# Exploring an antibody interface with a plant glutaredoxin domain

The target is a glutaredoxin domain-containing protein from Pentapetalae.

Target sequence: MDRVAKLASQKAVVIFSKSSCCMCHAIKRLFYEQGVSPAIYELDEDARGKEMEWALTRLGCKPPVPAVFIGGKFVGSANTILTLQLNGSLKNLLKNAGAIWL

Starting antibody Fv, numbered sequentially along each chain: VH: QVQLLESGGKLVKPGGSLRLSCAASGFTFSNYSMIWIRQAPGKGLEWISYIGGLENNTIYADSLMGRFTISRDNAKNSLYLQMNSLRTEDTAVYYCAREELFIDSSGHWFVELDHWGQGTLVTVSS VL: DIVMTQSPLSLPVTPGEPASISCRSSQSLEISDFGYYLEWYLQKPGQSPQLLIYLASNRFSGVPDRFSGSGSGTDFTLKISRVEAEDAGVYYCMQVYELPDTFGGGTKVEIK

A model of the two together, with the target as the first chain:
């Protein structure tokens, strides 16, 4: 919990990702289109990436990437983020975390 | 301080259904993965199912696929196990347990089942 | 599911003597070169299981030095160098490498 929580608190939006993952790319683009610049941690380029992927799985993230944290709180993987975008709730989470101003 | 209390265990006939509950207190329930584990009389521990803090992330032991459903209600601090098509081999004490994720001084992750309930007895017999 | 095979099933031990418990997995429990995701638990009579060893060889906080874990790949061992009366109970290995997790069948340690 400690390392993932520390990294997840670095910015208003943090994404654990793999550079080889198509859904990870789509989720990053979604945030960039909202005017948000998330901190990105690419697990397939990190020496400890497999251990962090194991930890994300134990936190309940399925699939383990993309794993999205907003305001230091785990929000979900791709399907959750897309659902929040479609129902309008994502904007409120971003606003509450100070990632956007409106 | 952390408390887990199972309830709902009773005698049921083969083919019947039963729902077990686990009431949690003393911690922020939604932050923790929860696990059901059972122990048949005179036998060892058997891992049954897992639910992450996200209510849709569930995993089951293969031997029980399709008959049991784990769920949680974070507003009520409650964990559930719906058991259907019960068989005599399902007779056991059923425990709920909390999974805590740790990092050691060398920076390596591990898990602990750090708190267990007292268990609730399910007996499946004609 | 990963099958965990534990032996012996029962282990009567004289106080002060060593004990050794074996656990085998149906596949490797290694995640890269960071360790083996195998844990040892002790369930004392009337109590919930408590963690002794994590990552195959690391003692959990507060666990006495007489407990040690070893092994690699698929073969793991828990050793108690000098068994004490309070060590009686059922010992379980448990893989946490992948969900669903699985326990070994248990080893009942009895003090003679």

All structures and binding outcomes here are computed predictions, untested by experiment.

## CDR-H2 and the target's arginines

Design 1 changes G to L at position 53 of VH, where the glycine only grazes target L59. The result is a predicted gain, and this design becomes the parent, the basis for further replacements. The leucine rests against target L59 and F74 and forms a backbone hydrogen bond with L59, probably filling a vacant hydrophobic space.

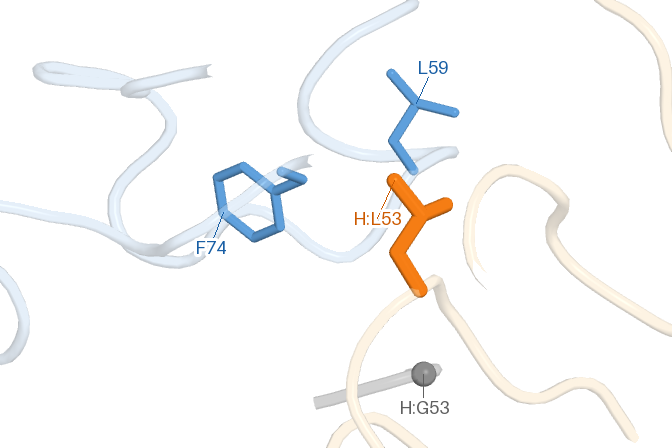
G to L at VH position 53 beside target L59 and F74, with the old residue gray, the new one orange and the target blue. These views use one predicted model apiece and draw its polar contacts as dashes; the description keeps to bonds found in a majority of the models.

Design 2 changes R to W at position 98 of VH, removing a positive charge near target R3. A large predicted loss follows. The tryptophan finds no stable contact, and VH S33 and Y50 lose hydrogen bonds to the target backbone. The arginine may support the loop's shape despite the nearby like charge.

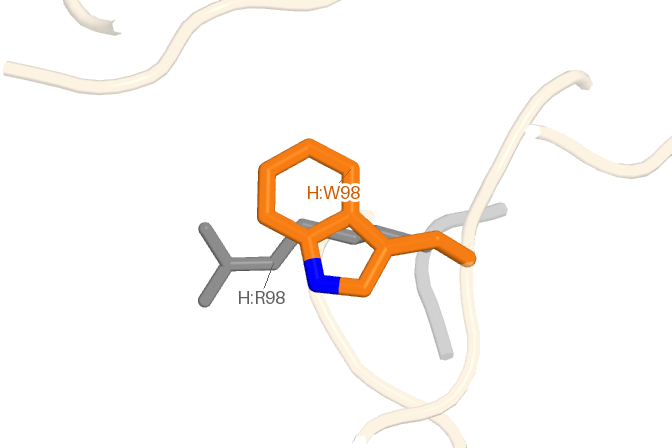
R to W at VH position 98, with the parent overlaid on the new pose.

Design 3 changes D to N at position 101 of VL, whose aspartate forms a salt bridge with target R58. It is inferior by the score. Asparagine still hydrogen-bonds to R58 and is similar in size, which suggests that the negative charge itself matters.

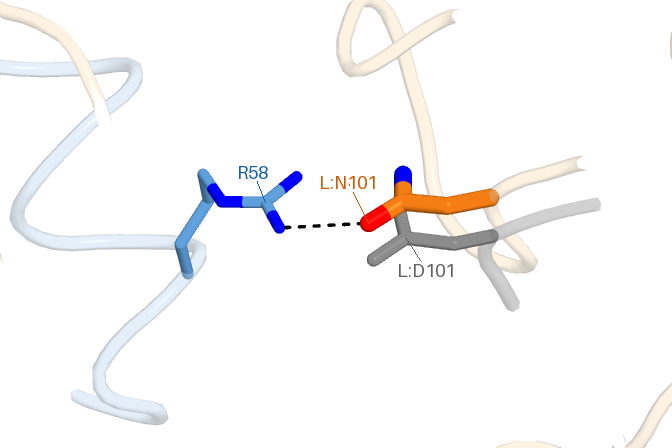
D to N at VL position 101, with target R58.

## Around target F74 and W54

In design 4, the replacement is L to P at position 54 of VH, a leucine lying against target F74. By the model, binding becomes less likely. Proline keeps that contact, but VH Y50 and F102 lose packing elsewhere, perhaps because the constrained backbone shifts the fit.

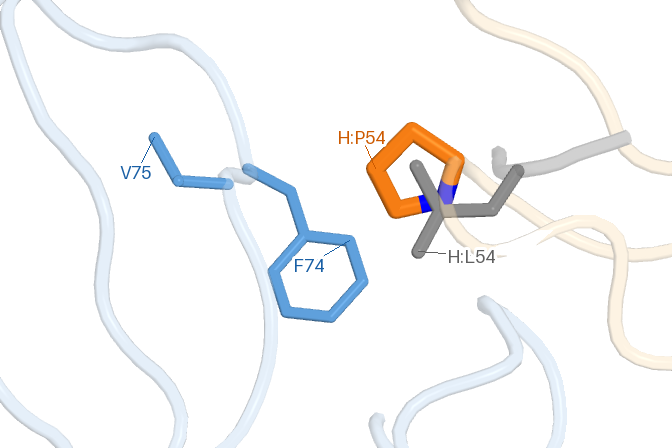
L to P at VH position 54, with target F74 and V75.

Design 5 changes Y to F at position 37 of VL, taking the hydroxyl off a ring that touches target W54. This brings a predicted loss. The ring still meets W54, while VH D114 loses its salt bridge to target R3. The local contacts do not explain the hydroxyl's value.

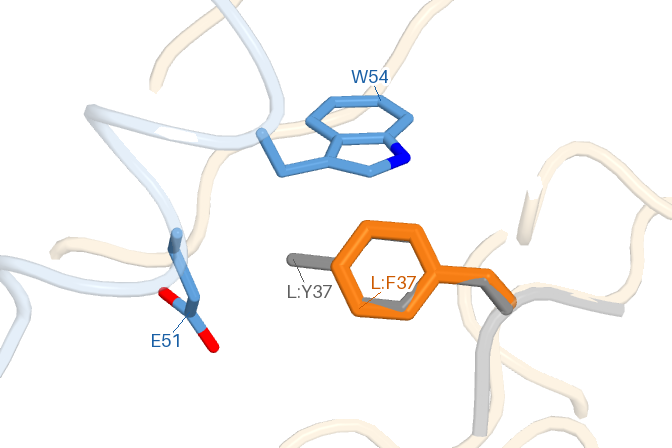
Y to F at VL position 37, with target E51 and W54.

Design 6 changes N to P at position 31 of VH, where asparagine hydrogen-bonds to the backbone of target G72. By the score, it is inferior to the parent. Proline cannot donate that bond and makes no lasting contact. VH Y50 and N57 also lose their bonds to target G60, which may add to the cost.

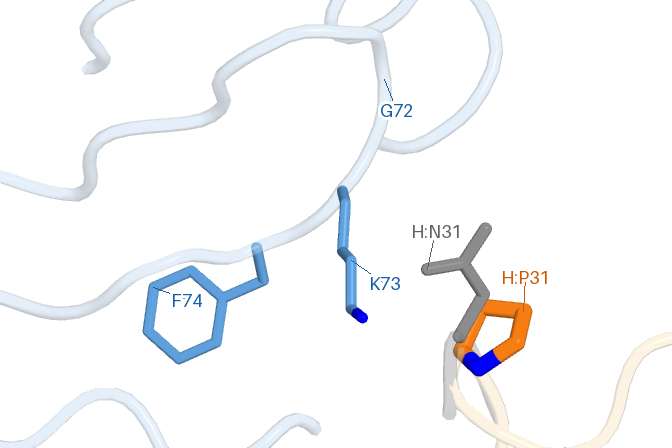
N to P at VH position 31, with target G72, K73 and F74.

## VH against the target's helices

Design 7 combines two VH replacements, Y to R at position 50 and D to E at position 114. The tyrosine leans on target R58 and bonds to the backbone of R58 and G60, while the aspartate pairs with target R3. Together they give a predicted loss. The new arginine keeps the bond to R58 but brings like charges together, and the glutamate has no stable target partner. Either could be responsible.

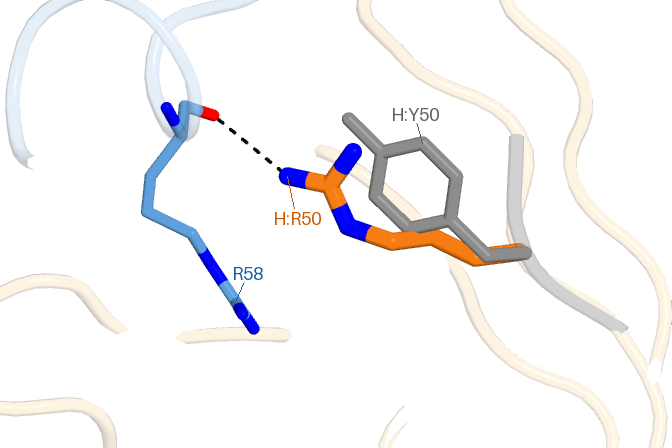
Y to R at VH position 50 beside target R58, with the parent overlaid on the new pose.

Design 8 changes W to I at position 109 of VH, where tryptophan contacts target V4, L7, E51, M52 and A55. It is superior by the score and becomes the parent. Isoleucine sits against target E51, M52 and W54, although the salt bridge from VH D114 to target R3 disappears. A compact hydrophobic group may fit this helix more comfortably.

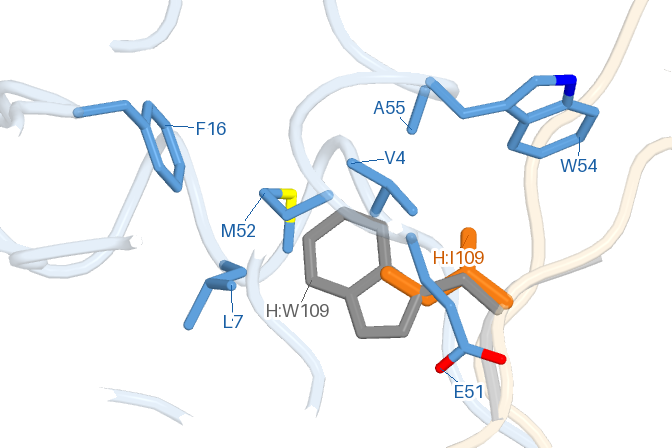
W to I at VH position 109, with target V4, L7, F16, E51, M52, W54 and A55.

## CDR-H2 and the VL surface

Design 9 pairs E to T at position 55 of VH with V to I at position 96 of VL. The glutamate has no consistent target contact, whereas the valine touches target W54 and bonds through its backbone to W54 and R58. The predicted loss is large. The model cannot place this antibody reliably, so there are no contacts to interpret.

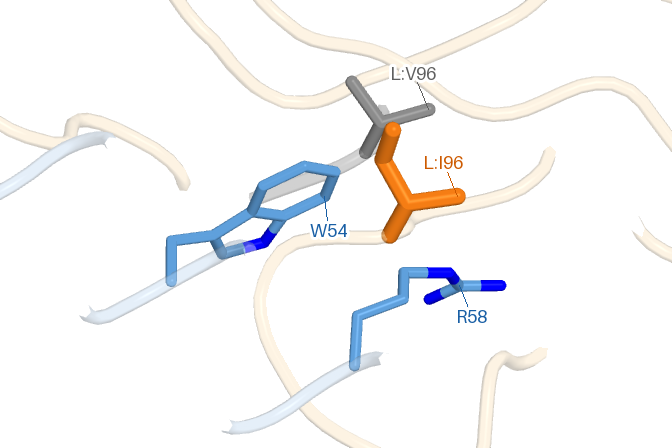
V to I at VL position 96, with target W54 and R58.

Design 10 enlarges two VH neighbors, G to I at position 52 and L to W at position 53. The glycine skims target L59 and G60, and the leucine holds target L59 and F74. By the model, this design is far less likely to bind. Both new side chains touch those same partners, but VH S33 and Y50 lose bonds to the target backbone, suggesting that the bulk displaces them.

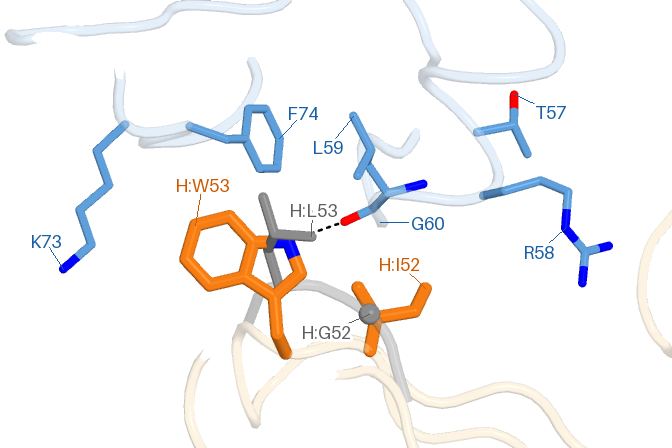
G to I at VH position 52 and L to W at position 53, with target T57, R58, L59, G60, K73 and F74.

Design 11 isolates E to T at position 55 of VH, the glutamate without a regular target partner. It is far inferior by the score. Threonine has no partner either, yet VH E100 and L101 lose their links to target R3 and V4. The effect may be indirect, through loop shape or overall charge.

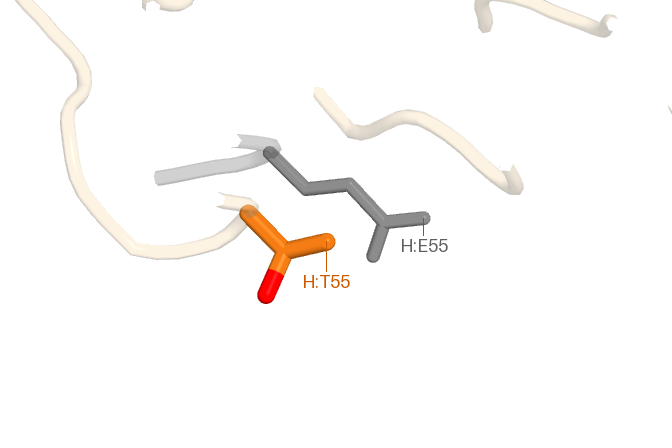
E to T at VH position 55.

Design 12 isolates V to I at position 96 of VL, the valine engaging target W54 and R58. This too produces a large predicted loss, so each half of design 9 is unfavorable alone. Isoleucine still touches W54 and bonds to R58, but the backbone bond to W54 is gone, as are VH bonds to target R58 and G60. There seems to be little room for an extra carbon.

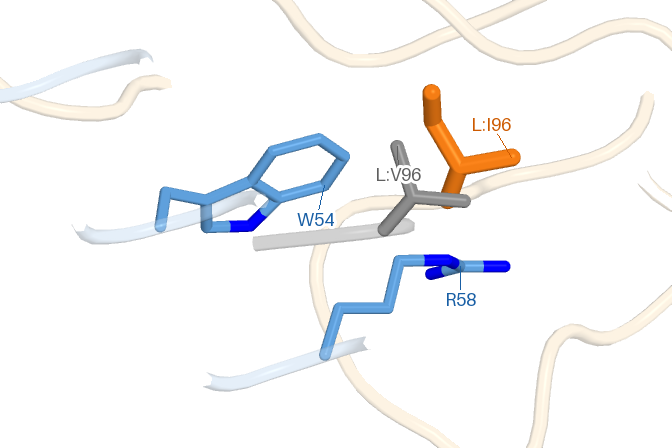
V to I at VL position 96, with target W54 and R58.

Design 13 changes I to L at position 31 of VL, which lies against target K50 and W54. The model rates it less likely to bind. Leucine retains both contacts, but VH L101, F102 and H108 lose interactions with target V4, R3 and E51. The altered branching may disturb how this parent's CDR-H3 settles.

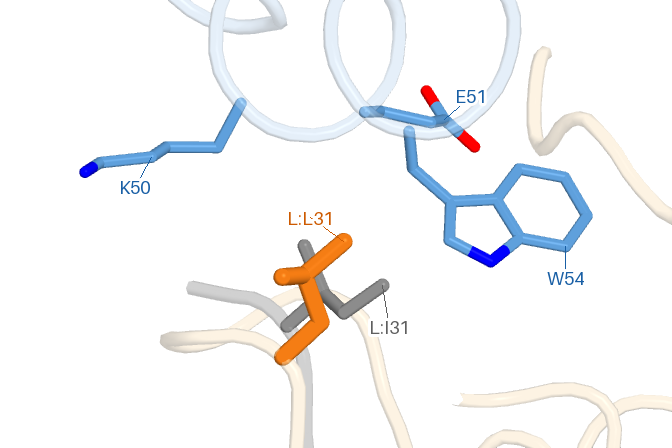
I to L at VL position 31, with target K50, E51 and W54.

Design 14 changes G to A at position 52 of VH, adding a methyl group where glycine brushes target L59 and G60. The outcome is a large predicted loss. Alanine makes only faint contact, and although VH L54 gains interactions, VH S33 and Y50 lose their bonds as in design 10. Both results suggest that this position needs glycine's small size or backbone freedom.

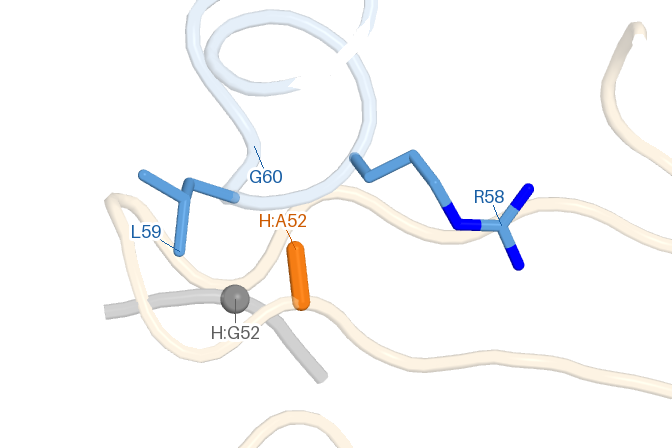
G to A at VH position 52, with target R58, L59 and G60.

Design 15 changes Y to H at position 54 of VL, a framework residue with no persistent target contact. By the score, it is far inferior. No dependable binding arrangement emerges, so contacts cannot explain the result. The tyrosine might support the neighboring loops.

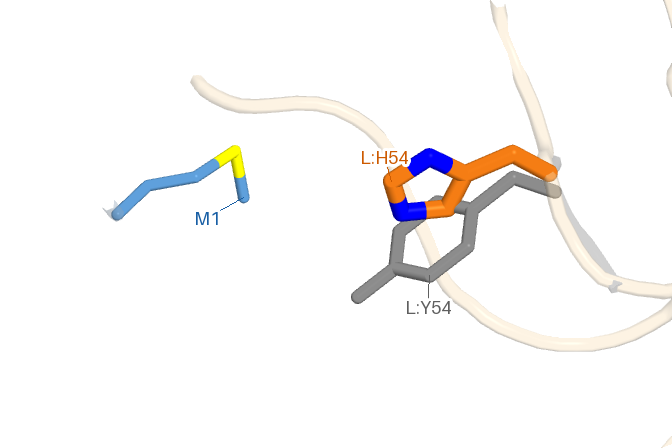
Y to H at VL position 54 near target M1, with the variant overlaid on the parent's pose.

## The target's N-terminus and the surroundings of W54

Design 16 makes two VH replacements, N to E at position 57 and I to E at position 103. The asparagine touches and hydrogen-bonds to target G60, while the isoleucine touches target V4 and shares a backbone bond with target D2. The pair yields a predicted gain and becomes the parent. VH E57 still touches G60, without the bond. VH E103 lies against target D2 and R3, bonds to the R3 backbone and forms a salt bridge with target K6, while VH E100 loses its bridge to R3. The new charge pairing plausibly helps, but neither replacement is tested alone.

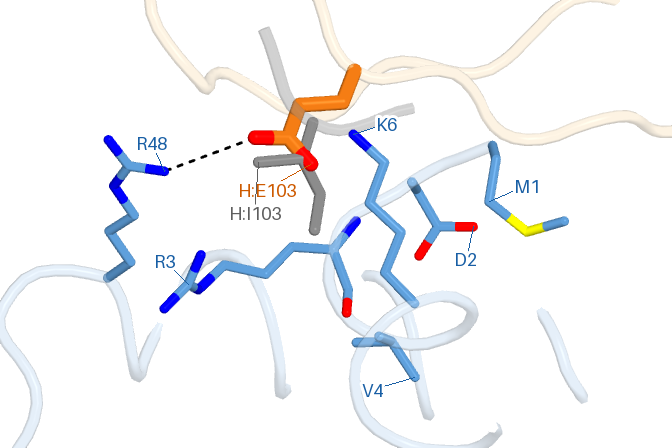
I to E at VH position 103, with target M1, D2, R3, V4, K6 and R48.

Design 17 repeats I to L at position 31 of VL on this parent, where isoleucine still meets target K50 and W54. Predicted binding is essentially unchanged, and the parent stays. Leucine keeps W54, but both it and VL S32 lose K50. Comparison with design 13 suggests that a replacement's cost depends on the surrounding sequence.

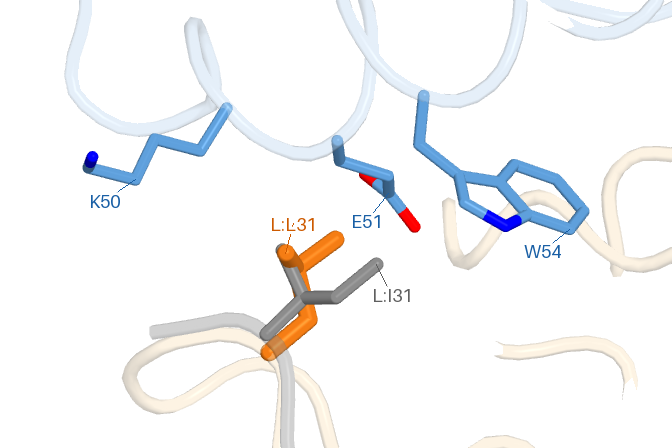
I to L at VL position 31, with target K50, E51 and W54.

Design 18 changes Y to L at position 97 of VL, where tyrosine scarcely reaches target W54. It is about level by the score and is not kept. The leucine's backbone bonds to W54, and VH N31 gains a bond to target K73, while VL S32 loses target K50. These shifts may offset each other.

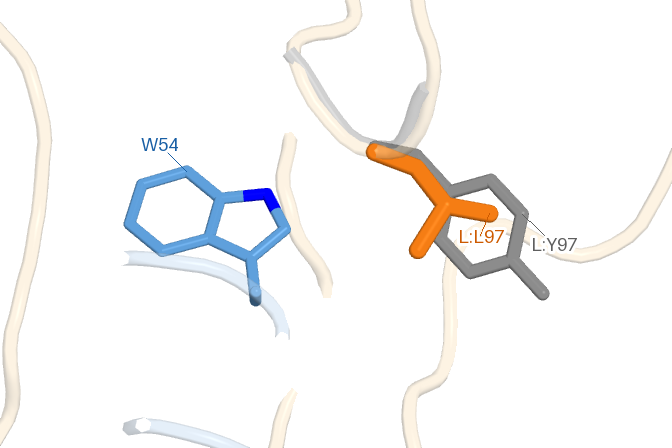
Y to L at VL position 97, with target W54.

## The whole interface

Design 16 is the best overall, with a large predicted gain over the start. Its replacements are all in VH: G to L at position 53, N to E at position 57, I to E at position 103 and W to I at position 109.

Final sequence: VH: QVQLLESGGKLVKPGGSLRLSCAASGFTFSNYSMIWIRQAPGKGLEWISYIGLLENETIYADSLMGRFTISRDNAKNSLYLQMNSLRTEDTAVYYCAREELFEDSSGHIFVELDHWGQGTLVTVSS VL: DIVMTQSPLSLPVTPGEPASISCRSSQSLEISDFGYYLEWYLQKPGQSPQLLIYLASNRFSGVPDRFSGSGSGTDFTLKISRVEAEDAGVYYCMQVYELPDTFGGGTKVEIK

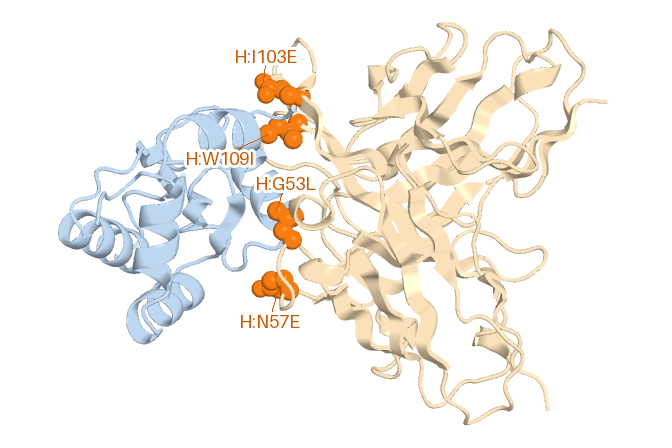
The final complex, with the target pale blue, the antibody pale orange and side chains that differ from the start as orange spheres.

The predictions favor a binder centered on target R58 and W54. R58 pairs with acidic side chains at VH 99 and VL 101, while VH S33 and Y50 hydrogen-bond to its backbone. W54 takes hydrophobic and aromatic neighbors, namely VH L101, I109 and V111 and VL I31 and Y37, plus a backbone bond from VL V96.

Around this core, the model favors leucines at VH 53 and 54 for the patch formed by target L59 and F74, and isoleucine over tryptophan at VH 109. Glutamates at VH 57 and 103 are favored as a pair, the latter reaching target K6.

The predictions argue against extra bulk at VH 52 or VL 96, proline at VH 31 or 54, and neutralizing VL 101. They also favor keeping VH R98, VH E55 and VL Y54, whose replacements are costly even though these residues show no attractive contact with the target.